# A minibinder against a sigma-70 region 2 protein

The target was a bacterial RNA polymerase sigma-70 region 2 domain-containing protein.

Target sequence: MKNHYIDNKRFEEIILLYQQDPKTYEEDLVSLFDLLITNIIDSFRFKVDPDDARQECFTLVLKTVKNFKPRKGTAFNYFTTIIVNNLKLLYTREKKYNKKIENYIERKKDDFI

Starting binder: MSEELEKELLELVKDLISHIDFYKQYRKGFIKDLKEKIERVEEAIEEGDEEEEEEEIEELKELIVTFIREMRMLIERIEEDMKEIEELLEKM

Co-folded model of the target and the binder:
Amino acid sequence: MKNHYIDNKRFEEIILLYQQDPKTYEEDLVSLFDLLITNIIDSFRFKVDPDDARQECFTLVLKTVKNFKPRKGTAFNYFTTIIVNNLKLLYTREKKYNKKIENYIERKKDDFI
Amino acid sequence: MSEELEKELLELVKDLISHIDFYKQYRKGFIKDLKEKIERVEEAIEEGDEEEEEEEIEELKELIVTFIREMRMLIERIEEDMKEIEELLEKM
């Protein structure tokens, strides 16, 4: 049984190595971010398009990985918080769009009758 | 037919375990972060640095709010998993 575990000590080691030598450690880092993003989307069950969510979260974490420092807490929690906040924003945007469509449809029902 | 329900049950149980494992790891990291922030607040108090103390306390508040909100979401997910498993078991 695969439990999708991410060892935080190794995660932090790969992040710090990537910050020094991106070319060598890029593949390892991307694999860890892929696993983390997958676990978060599965665990939090935001009602968003999973392909769009993965794409946006990958872009975000790759832009922010240089900002991680050990004093900011564990890498697992640092990036989980960033990803969850991004997914919350995506959900909010999709919810606002759906409400606009519902309101438009409701006005059309009144006009059509 | 019976095998399809058993396969579905196994997948739901694997999901439950995965969500519990994620919750435990995330909670553990938050507790570590809370302990470290508390220490920083205590240091600011001991040094008598009122400006640093106010800053560290504000950061602690934000950490607490985030912790409570996100732990509740994960717990709700786990409760939903348990409900789905119970409903499937009633069909079996």

All structures and binding outcomes here came from computation, and none was measured.

## The two helices and the target's loops

The first variant changed binder glycine 29 to asparagine and arginine 77 to alanine. Gly29 had grazed target Thr74 and Asn77, while Arg77 hydrogen-bonded to the target's Asp42 backbone and lay against Ser43 and Arg45. Predicted binding was improved, and this became the working design. Asn29 nestled against target Thr74 and Phe76, and Ala77 against Phe44 and Arg45. Filling a gap and removing a positive charge beside Arg45 could both have helped.

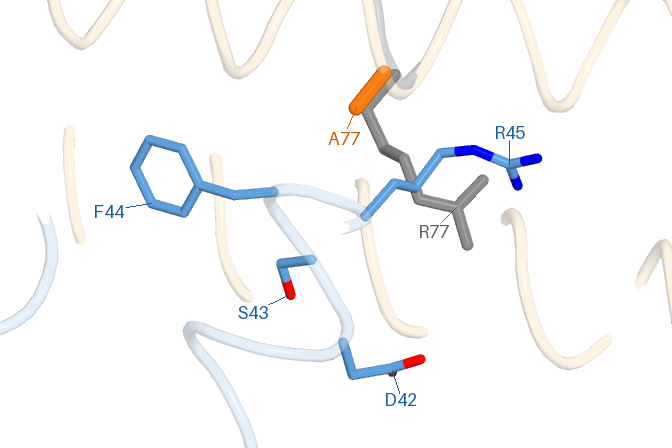
Arginine 77 to alanine beside target Asp42, Ser43, Phe44 and Arg45, with the old side chain gray, the new one orange and target residues blue. Throughout, dashed lines are the polar contacts of just the one model drawn; the description keeps to bonds found in a majority of the models.

Next came aspartate 33 to tyrosine and aspartate 81 to serine. Asp33 had hydrogen-bonded to target Thr74 and Asn77, and Asp81 formed a salt bridge with target Arg45. The variant was predicted to bind far worse. Tyr33 reached the target's Lys72 backbone instead, and Ser81 hardly met Arg45, so either lost polar anchor could have been responsible.

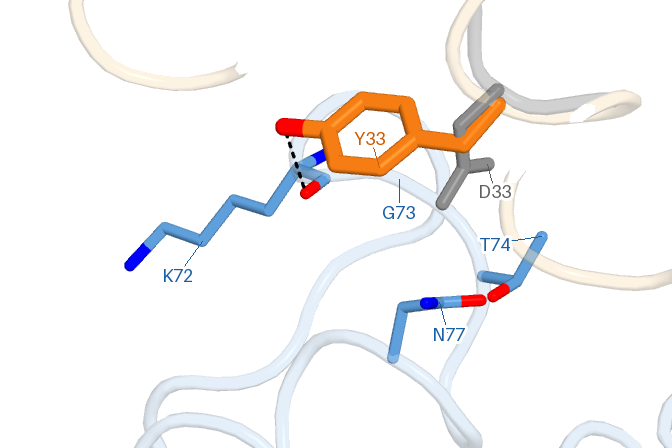
Aspartate 33 to tyrosine near target Lys72, Gly73, Thr74 and Asn77.

On the first helix, lysine 14 to glutamate was paired with glutamate 36 to glutamine. Lys14 had only brushed target Met1, and Glu36 had no stable partner. Predicted binding improved, and both replacements entered the working design. Glu14 made no lasting contact, but Gln36 hydrogen-bonded to the target's Pro70 backbone. An amide can donate to a backbone carbonyl where a carboxylate cannot, which made Gln36 the likelier contributor.

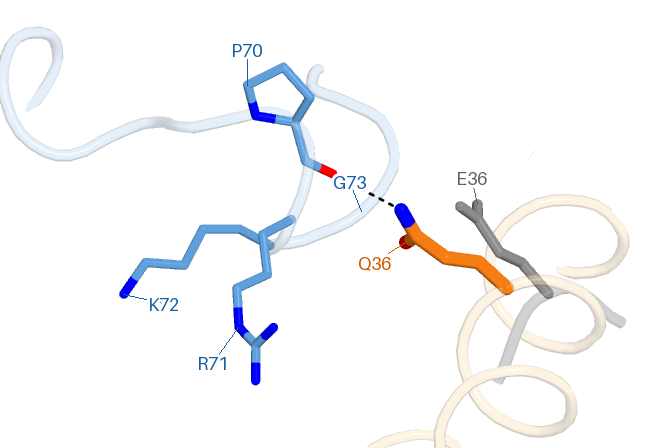
Glutamate 36 to glutamine beside target Pro70, Arg71, Lys72 and Gly73.

Histidine 19 to tyrosine and glutamine 36 to tryptophan followed. His19 had hydrogen-bonded to both the side chain and backbone of target Asp42, and Gln36 held the Pro70 backbone. Predicted binding fell sharply, and no reliable pose emerged. The larger rings may have fitted these polar sites poorly.

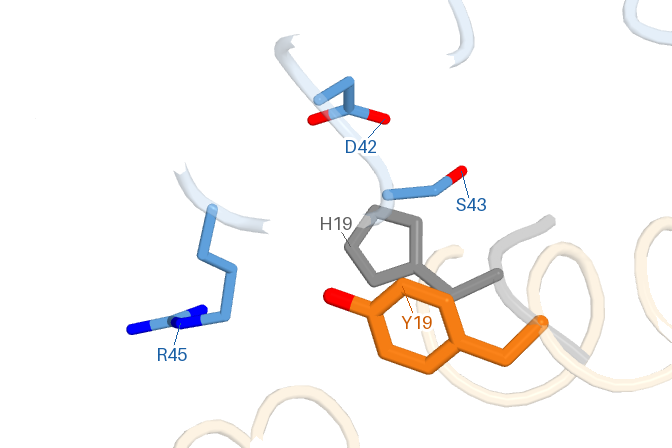
Histidine 19 to tyrosine, laid onto the earlier design's pose, near target Asp42, Ser43 and Arg45.

Another variant combined aspartate 33 to proline with glutamate 84 to aspartate. Asp33 had been hydrogen-bonded to target Thr74, and Glu84 paired with target Arg45. Predicted binding was greatly reduced. Asp84 kept the salt bridge, whereas Pro33 lost the hydrogen bonds, and binder Gln36 let go of target Pro70. Proline, which also disrupts helices, was the stronger suspect.

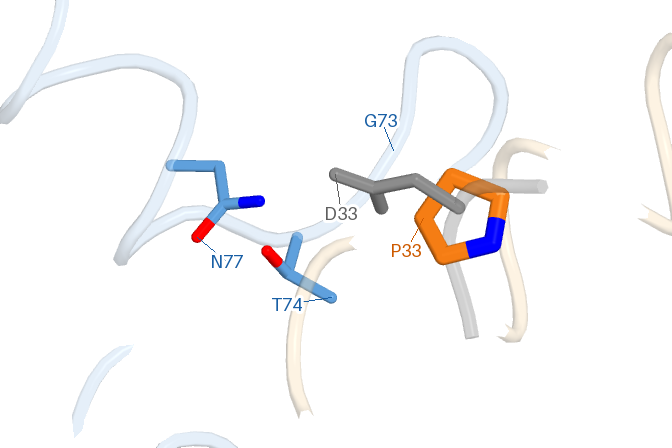
Aspartate 33 to proline near target Gly73, Thr74 and Asn77.

Serine 18 to histidine, glutamate 56 to tyrosine, leucine 74 to tryptophan and aspartate 81 to tryptophan were made together. Ser18 had skimmed target His4 and Asp42, Leu74 rested on Ser43 and Phe44, and the acids paired with Arg71 and Arg45 respectively. The result was much weaker predicted binding. His18 gained a hydrogen bond to target Asn39, but this apparently could not offset the lost salt bridges and Trp74's loss of contact with Ser43.

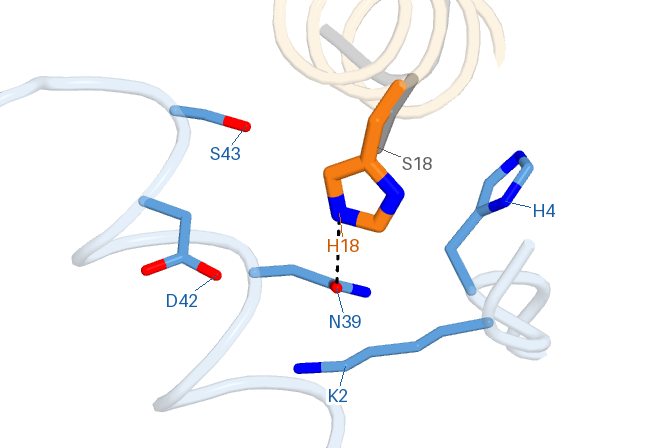
Serine 18 to histidine near target His4, Asn39, Asp42 and Ser43.

## Around target Phe76 and Phe44

The next variant carried glutamine 25 to asparagine, asparagine 29 to glycine, glutamate 56 to aspartate and glutamate 80 to leucine. Gln25 had hydrogen-bonded to the target's Ile6 backbone, Asn29 lay against Asn8, Thr74 and Phe76, and the glutamates paired with Arg71 and Arg45. It was predicted to bind much worse. Asn25 still touched target Tyr5 and Phe76, though without the hydrogen bond. Gly29 gave up its packing and both salt bridges vanished, leaving several plausible causes.

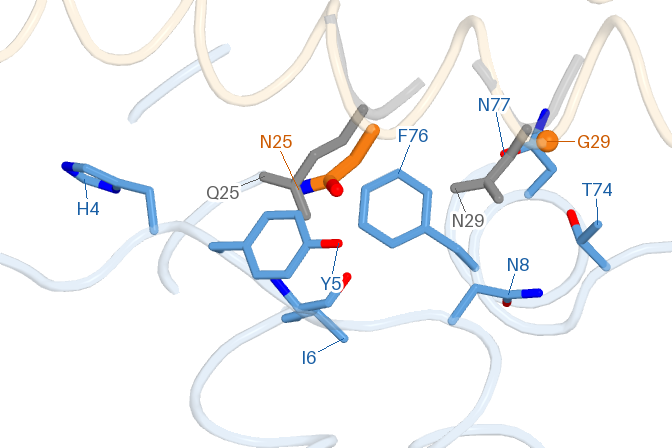
Glutamine 25 to asparagine and asparagine 29 to glycine near target Tyr5, Ile6, Asn8, Thr74 and Phe76.

Phenylalanine 22 to glutamine came with asparagine 29 to histidine. Phe22 had sat among target Asn39, Ile40, Ser43, Phe44 and Phe76, and Asn29 also touched Phe76. Predicted binding dropped steeply, with no dependable placement of the binder. A polar amide was probably a poor substitute for a ring in that largely hydrophobic hollow, although His29 may have contributed.

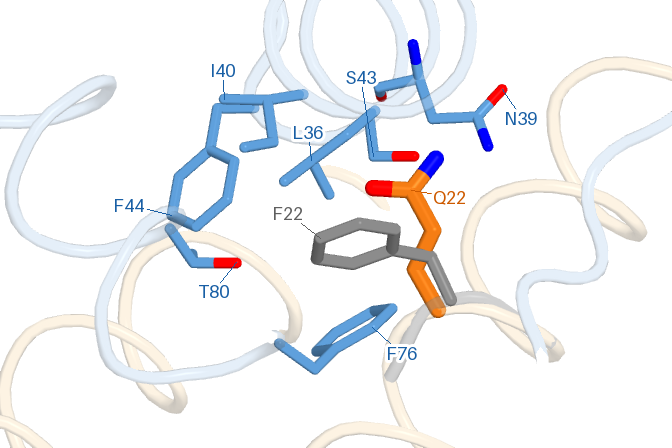
Phenylalanine 22 to glutamine, laid onto the earlier design's pose, among target Asn39, Ile40, Ser43, Phe44 and Phe76.

Histidine 19 to lysine, glutamine 25 to isoleucine, methionine 73 to glutamate and aspartate 81 to alanine were then combined. His19, Gln25 and Asp81 had held target Asp42, Ile6 and Arg45 respectively, while Met73 spanned Phe44, Phe46, Val84 and Lys88. Predicted binding was reduced. Lys19 brought a positive charge near target Arg45, Ile25 and Ala81 lost their polar bonds, and Glu73 left Val84 while placing an acid against aromatic rings. Any of these could have cost something.

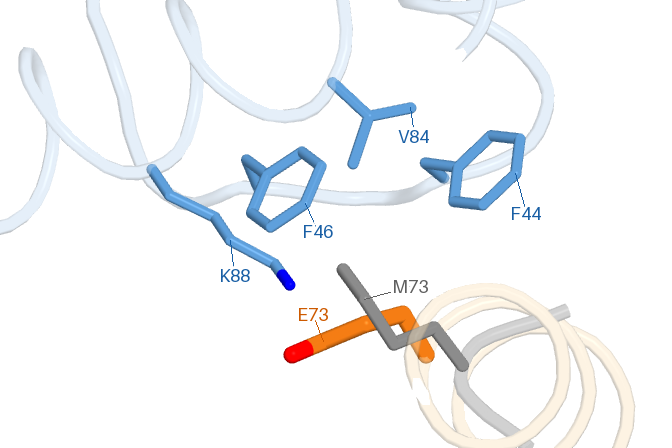
Methionine 73 to glutamate near target Phe44, Phe46, Val84 and Lys88.

A further variant changed glutamine 25 to aspartate, arginine 40 to proline, arginine 69 to glycine and glutamate 70 to lysine. Gln25 and Arg40 had hydrogen-bonded to the target's backbone at Ile6 and Arg71, Arg69 lay near Lys88, and Glu70 touched Phe44 and hydrogen-bonded to Thr81. Predicted binding was far poorer, and the pose was uncertain. Proline in one helix and glycine in the other may have destabilized the binder itself.

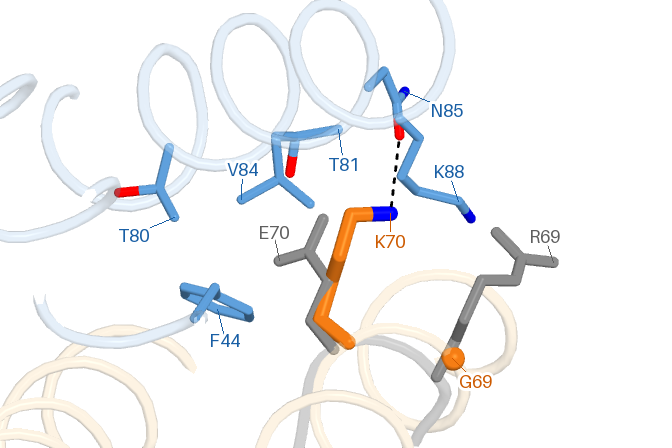
Glutamate 70 to lysine and arginine 69 to glycine near target Phe44, Thr81, Val84 and Lys88.

Serine 18 to methionine, phenylalanine 30 to valine, glutamate 70 to arginine and glutamate 84 to lysine came next. Ser18 and Phe30 had been marginal contacts, Glu70 met target Phe44 and Thr81, and Glu84 paired with Arg45. This variant was predicted to bind far worse. Arg70 hydrogen-bonded to target Asn85 but approached Lys88, and Lys84 faced Arg45. Both charge reversals thus set like charges together, a likely penalty.

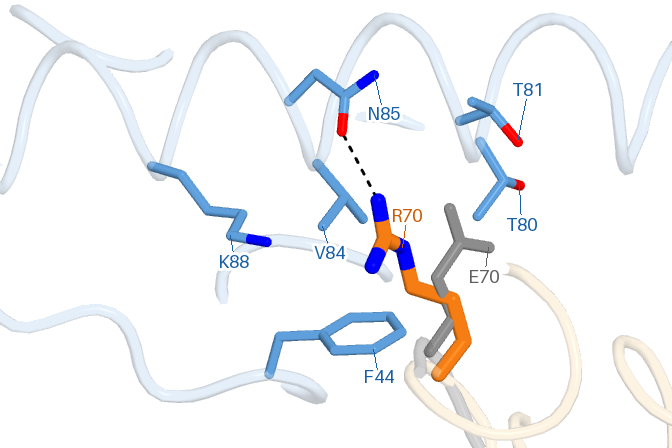
Glutamate 70 to arginine near target Phe44, Val84, Asn85 and Lys88.

## Target Arg45 and its neighbors

On the second helix, leucine 74 to alanine accompanied aspartate 81 to glycine. Leu74 had covered target Ser43 and Phe44, and Asp81 bridged to Arg45. A large reduction in predicted binding followed. The small replacements scarcely reached the target, suggesting that the lost packing, the lost charge or both had mattered.

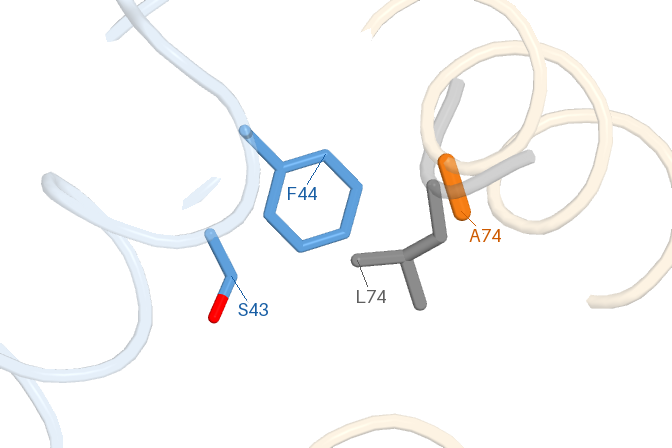
Leucine 74 to alanine beside target Ser43 and Phe44.

Serine 18 to glutamate was tried with glutamate 80 to histidine. Ser18 had lightly touched target His4 and Asp42, and Glu80 formed a salt bridge with Arg45. Predicted binding was strongly reduced. Glu18 contacted target Met1, His80 kept a hydrogen bond to Arg45, and binder His19 lost its bond to the Asp42 side chain. Giving up the charge pair may have hurt, though these modest changes did not clearly explain so large a drop.

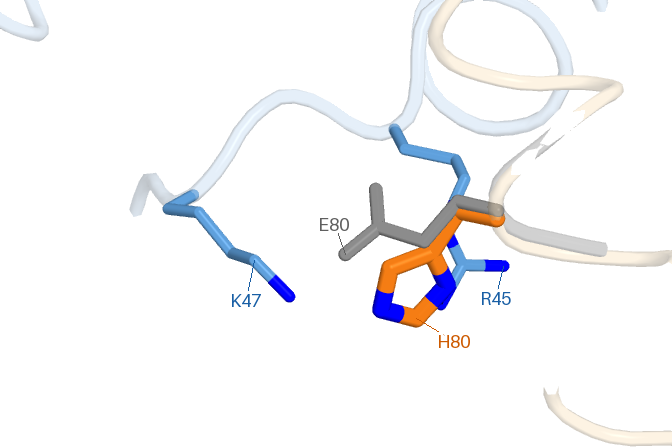
Glutamate 80 to histidine near target Arg45 and Lys47.

Aspartate 15 to threonine and glutamate 70 to alanine followed. Asp15 had sat near the like-charged target Asp42, and Glu70 contacted Phe44 and Thr81. The pair was predicted to bind much worse. Thr15 removed the apparent repulsion, but Ala70 barely reached Phe44 and binder His19 slipped off Asp42. Alanine was probably too small for position 70.

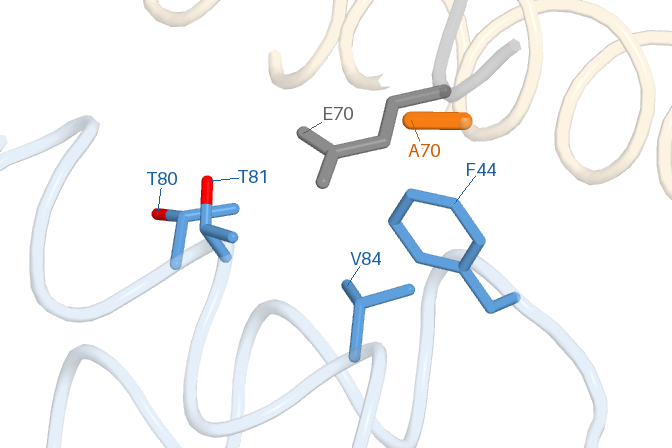
Glutamate 70 to alanine near target Phe44, Thr80, Thr81 and Val84.

## Across the interface

Another variant made the replacements lysine 24 to leucine, glutamine 25 to asparagine, arginine 40 to tyrosine and glutamate 70 to leucine. Lys24 had no regular partner, Gln25 held the target's Ile6 backbone, Arg40 lay against the like-charged Arg71, and Glu70 met Phe44 and Thr81. Predicted binding was improved, making this the working design.

Leu70 lay against target Phe44 and Val84, and Tyr40 against Arg71 without the repulsion. Leu24 stayed out of contact, and this time Asn25 kept the Ile6 hydrogen bond. Better hydrophobic packing and relief of like charges were plausible explanations, but no replacement was tested alone.

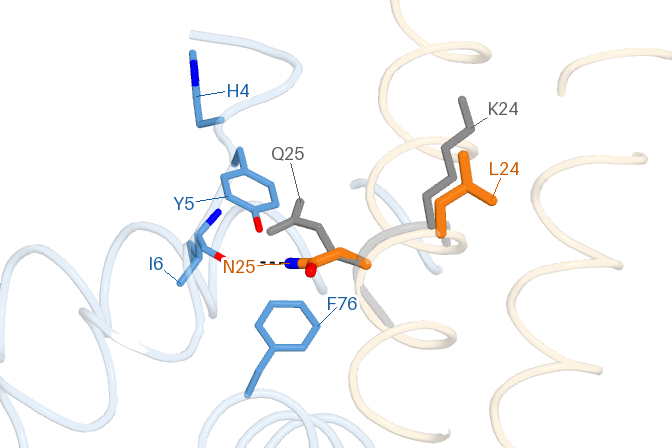
Glutamine 25 to asparagine and lysine 24 to leucine, with target His4, Tyr5, Ile6 and Phe76.

Glutamine 36 to glutamate was then paired with leucine 74 to valine. Gln36 had hydrogen-bonded to the target's backbone at Pro70 and Gly73, and Leu74 rested on Ser43 and Phe44. Predicted binding fell heavily, and no trustworthy pose was found. Glutamate lacks the amide donor, and valine is shorter and less suited to a helix, so either could have been at fault.

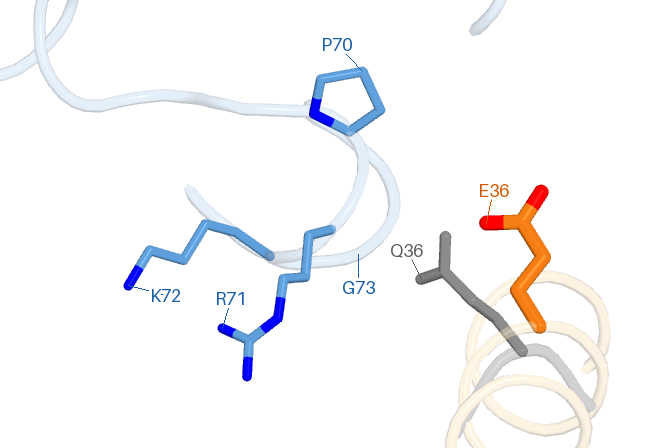
Glutamine 36 to glutamate beside target Pro70, Arg71, Lys72 and Gly73.

Glutamate 11 to lysine came with alanine 77 to lysine. Glu11 had stayed clear of the target, while Ala77 was tucked against its Phe44 and Arg45. The variant was predicted to bind far worse. Lys11 found no partner, and Lys77 lay against target Ser43 and Arg45. As with the original arginine, a long positive side chain seemed ill suited there.

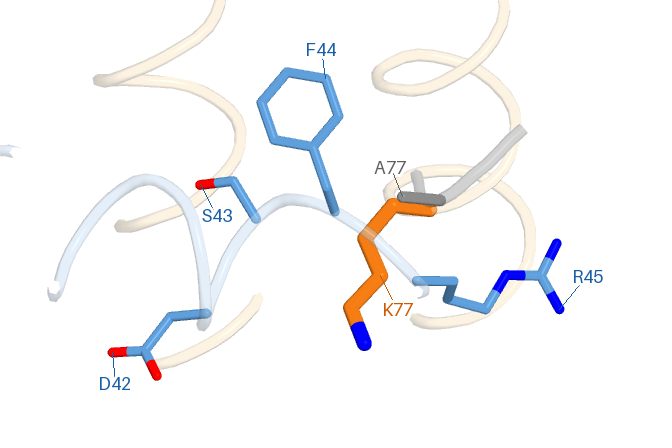
Alanine 77 to lysine beside target Asp42, Ser43, Phe44 and Arg45.

Tyrosine 26 to phenylalanine was combined with leucine 74 to asparagine. Tyr26 had rested on target Phe76, Asn77 and Thr80, and Leu74 on Ser43 and Phe44. Predicted binding was greatly reduced. Phe26 preserved the tyrosine's contacts, whereas Asn74 hydrogen-bonded to the Ser43 backbone and binder Leu70 lost Phe44. This pointed toward weakened hydrophobic packing around Phe44.

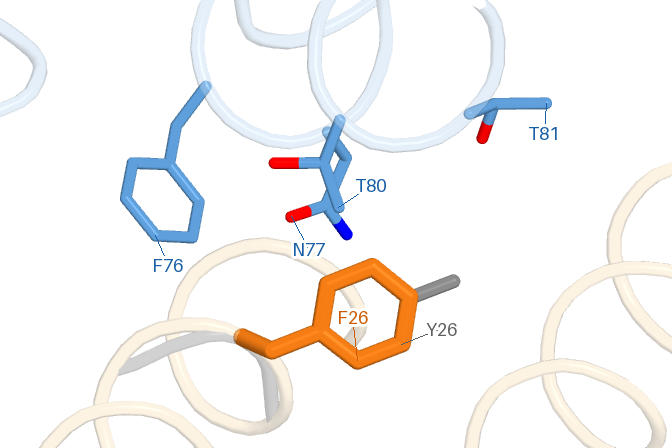
Tyrosine 26 to phenylalanine near target Phe76, Asn77, Thr80 and Thr81.

Histidine 19 to glutamate and tyrosine 26 to threonine were made together. His19 had gripped target Asp42, and Tyr26 covered Phe76, Asn77 and Thr80. Predicted binding was much worse, with no convincing pose. Glu19 would presumably have faced another acid, and threonine could hardly have filled the ring's space.

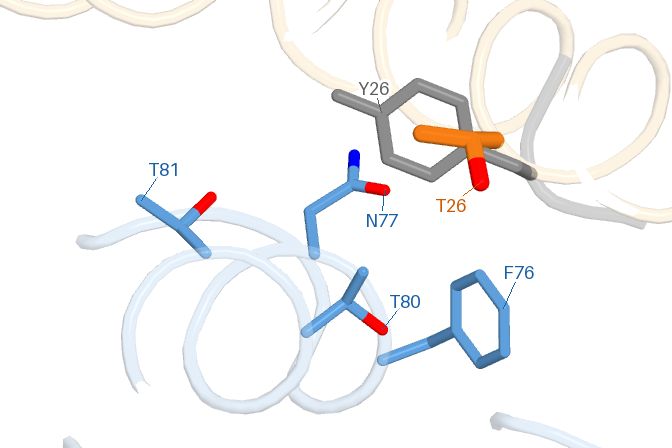
Tyrosine 26 to threonine near target Phe76, Asn77, Thr80 and Thr81.

## What the target wants

The best design carried Glu14, Leu24, Asn25, Asn29, Gln36, Tyr40, Leu70 and Ala77. It had a confidently modelled interface and was predicted to bind far better than the start.

Final binder: MSEELEKELLELVEDLISHIDFYLNYRKNFIKDLKQKIEYVEEAIEEGDEEEEEEEIEELKELIVTFIRLMRMLIEAIEEDMKEIEELLEKM

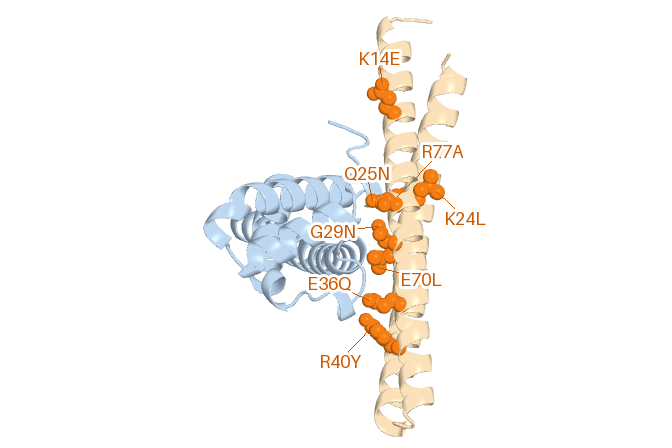
The final complex, with the target pale blue, the binder pale orange and side chains that differ from the start as orange spheres.

Because replacements always came in groups, individual preferences remain inferences. The predictions favor a hydrophobic center: binder Phe22 and Tyr26 against the target's Phe76 region, and Leu70, Met73 and Leu74 around its Phe44. Every variant that replaced Leu74 was predicted to bind worse.

Around that center, they favor well-fitted polar groups: binder His19 at target Asp42, amides at 25 and 29 beside Phe76, Asp33 at Thr74, and Gln36 at the Pro70 and Gly73 backbone. Target Arg45 appears to want acids at binder positions 80, 81 and 84, with a small residue at 77. Target Arg71 was well served by binder Glu56 and an uncharged ring at 40.

The predictions argue against adding positive charge near target Arg45 or Lys88, shrinking the central side chains or making them polar, crowding the polar sites with large rings, and putting proline or glycine into the helices.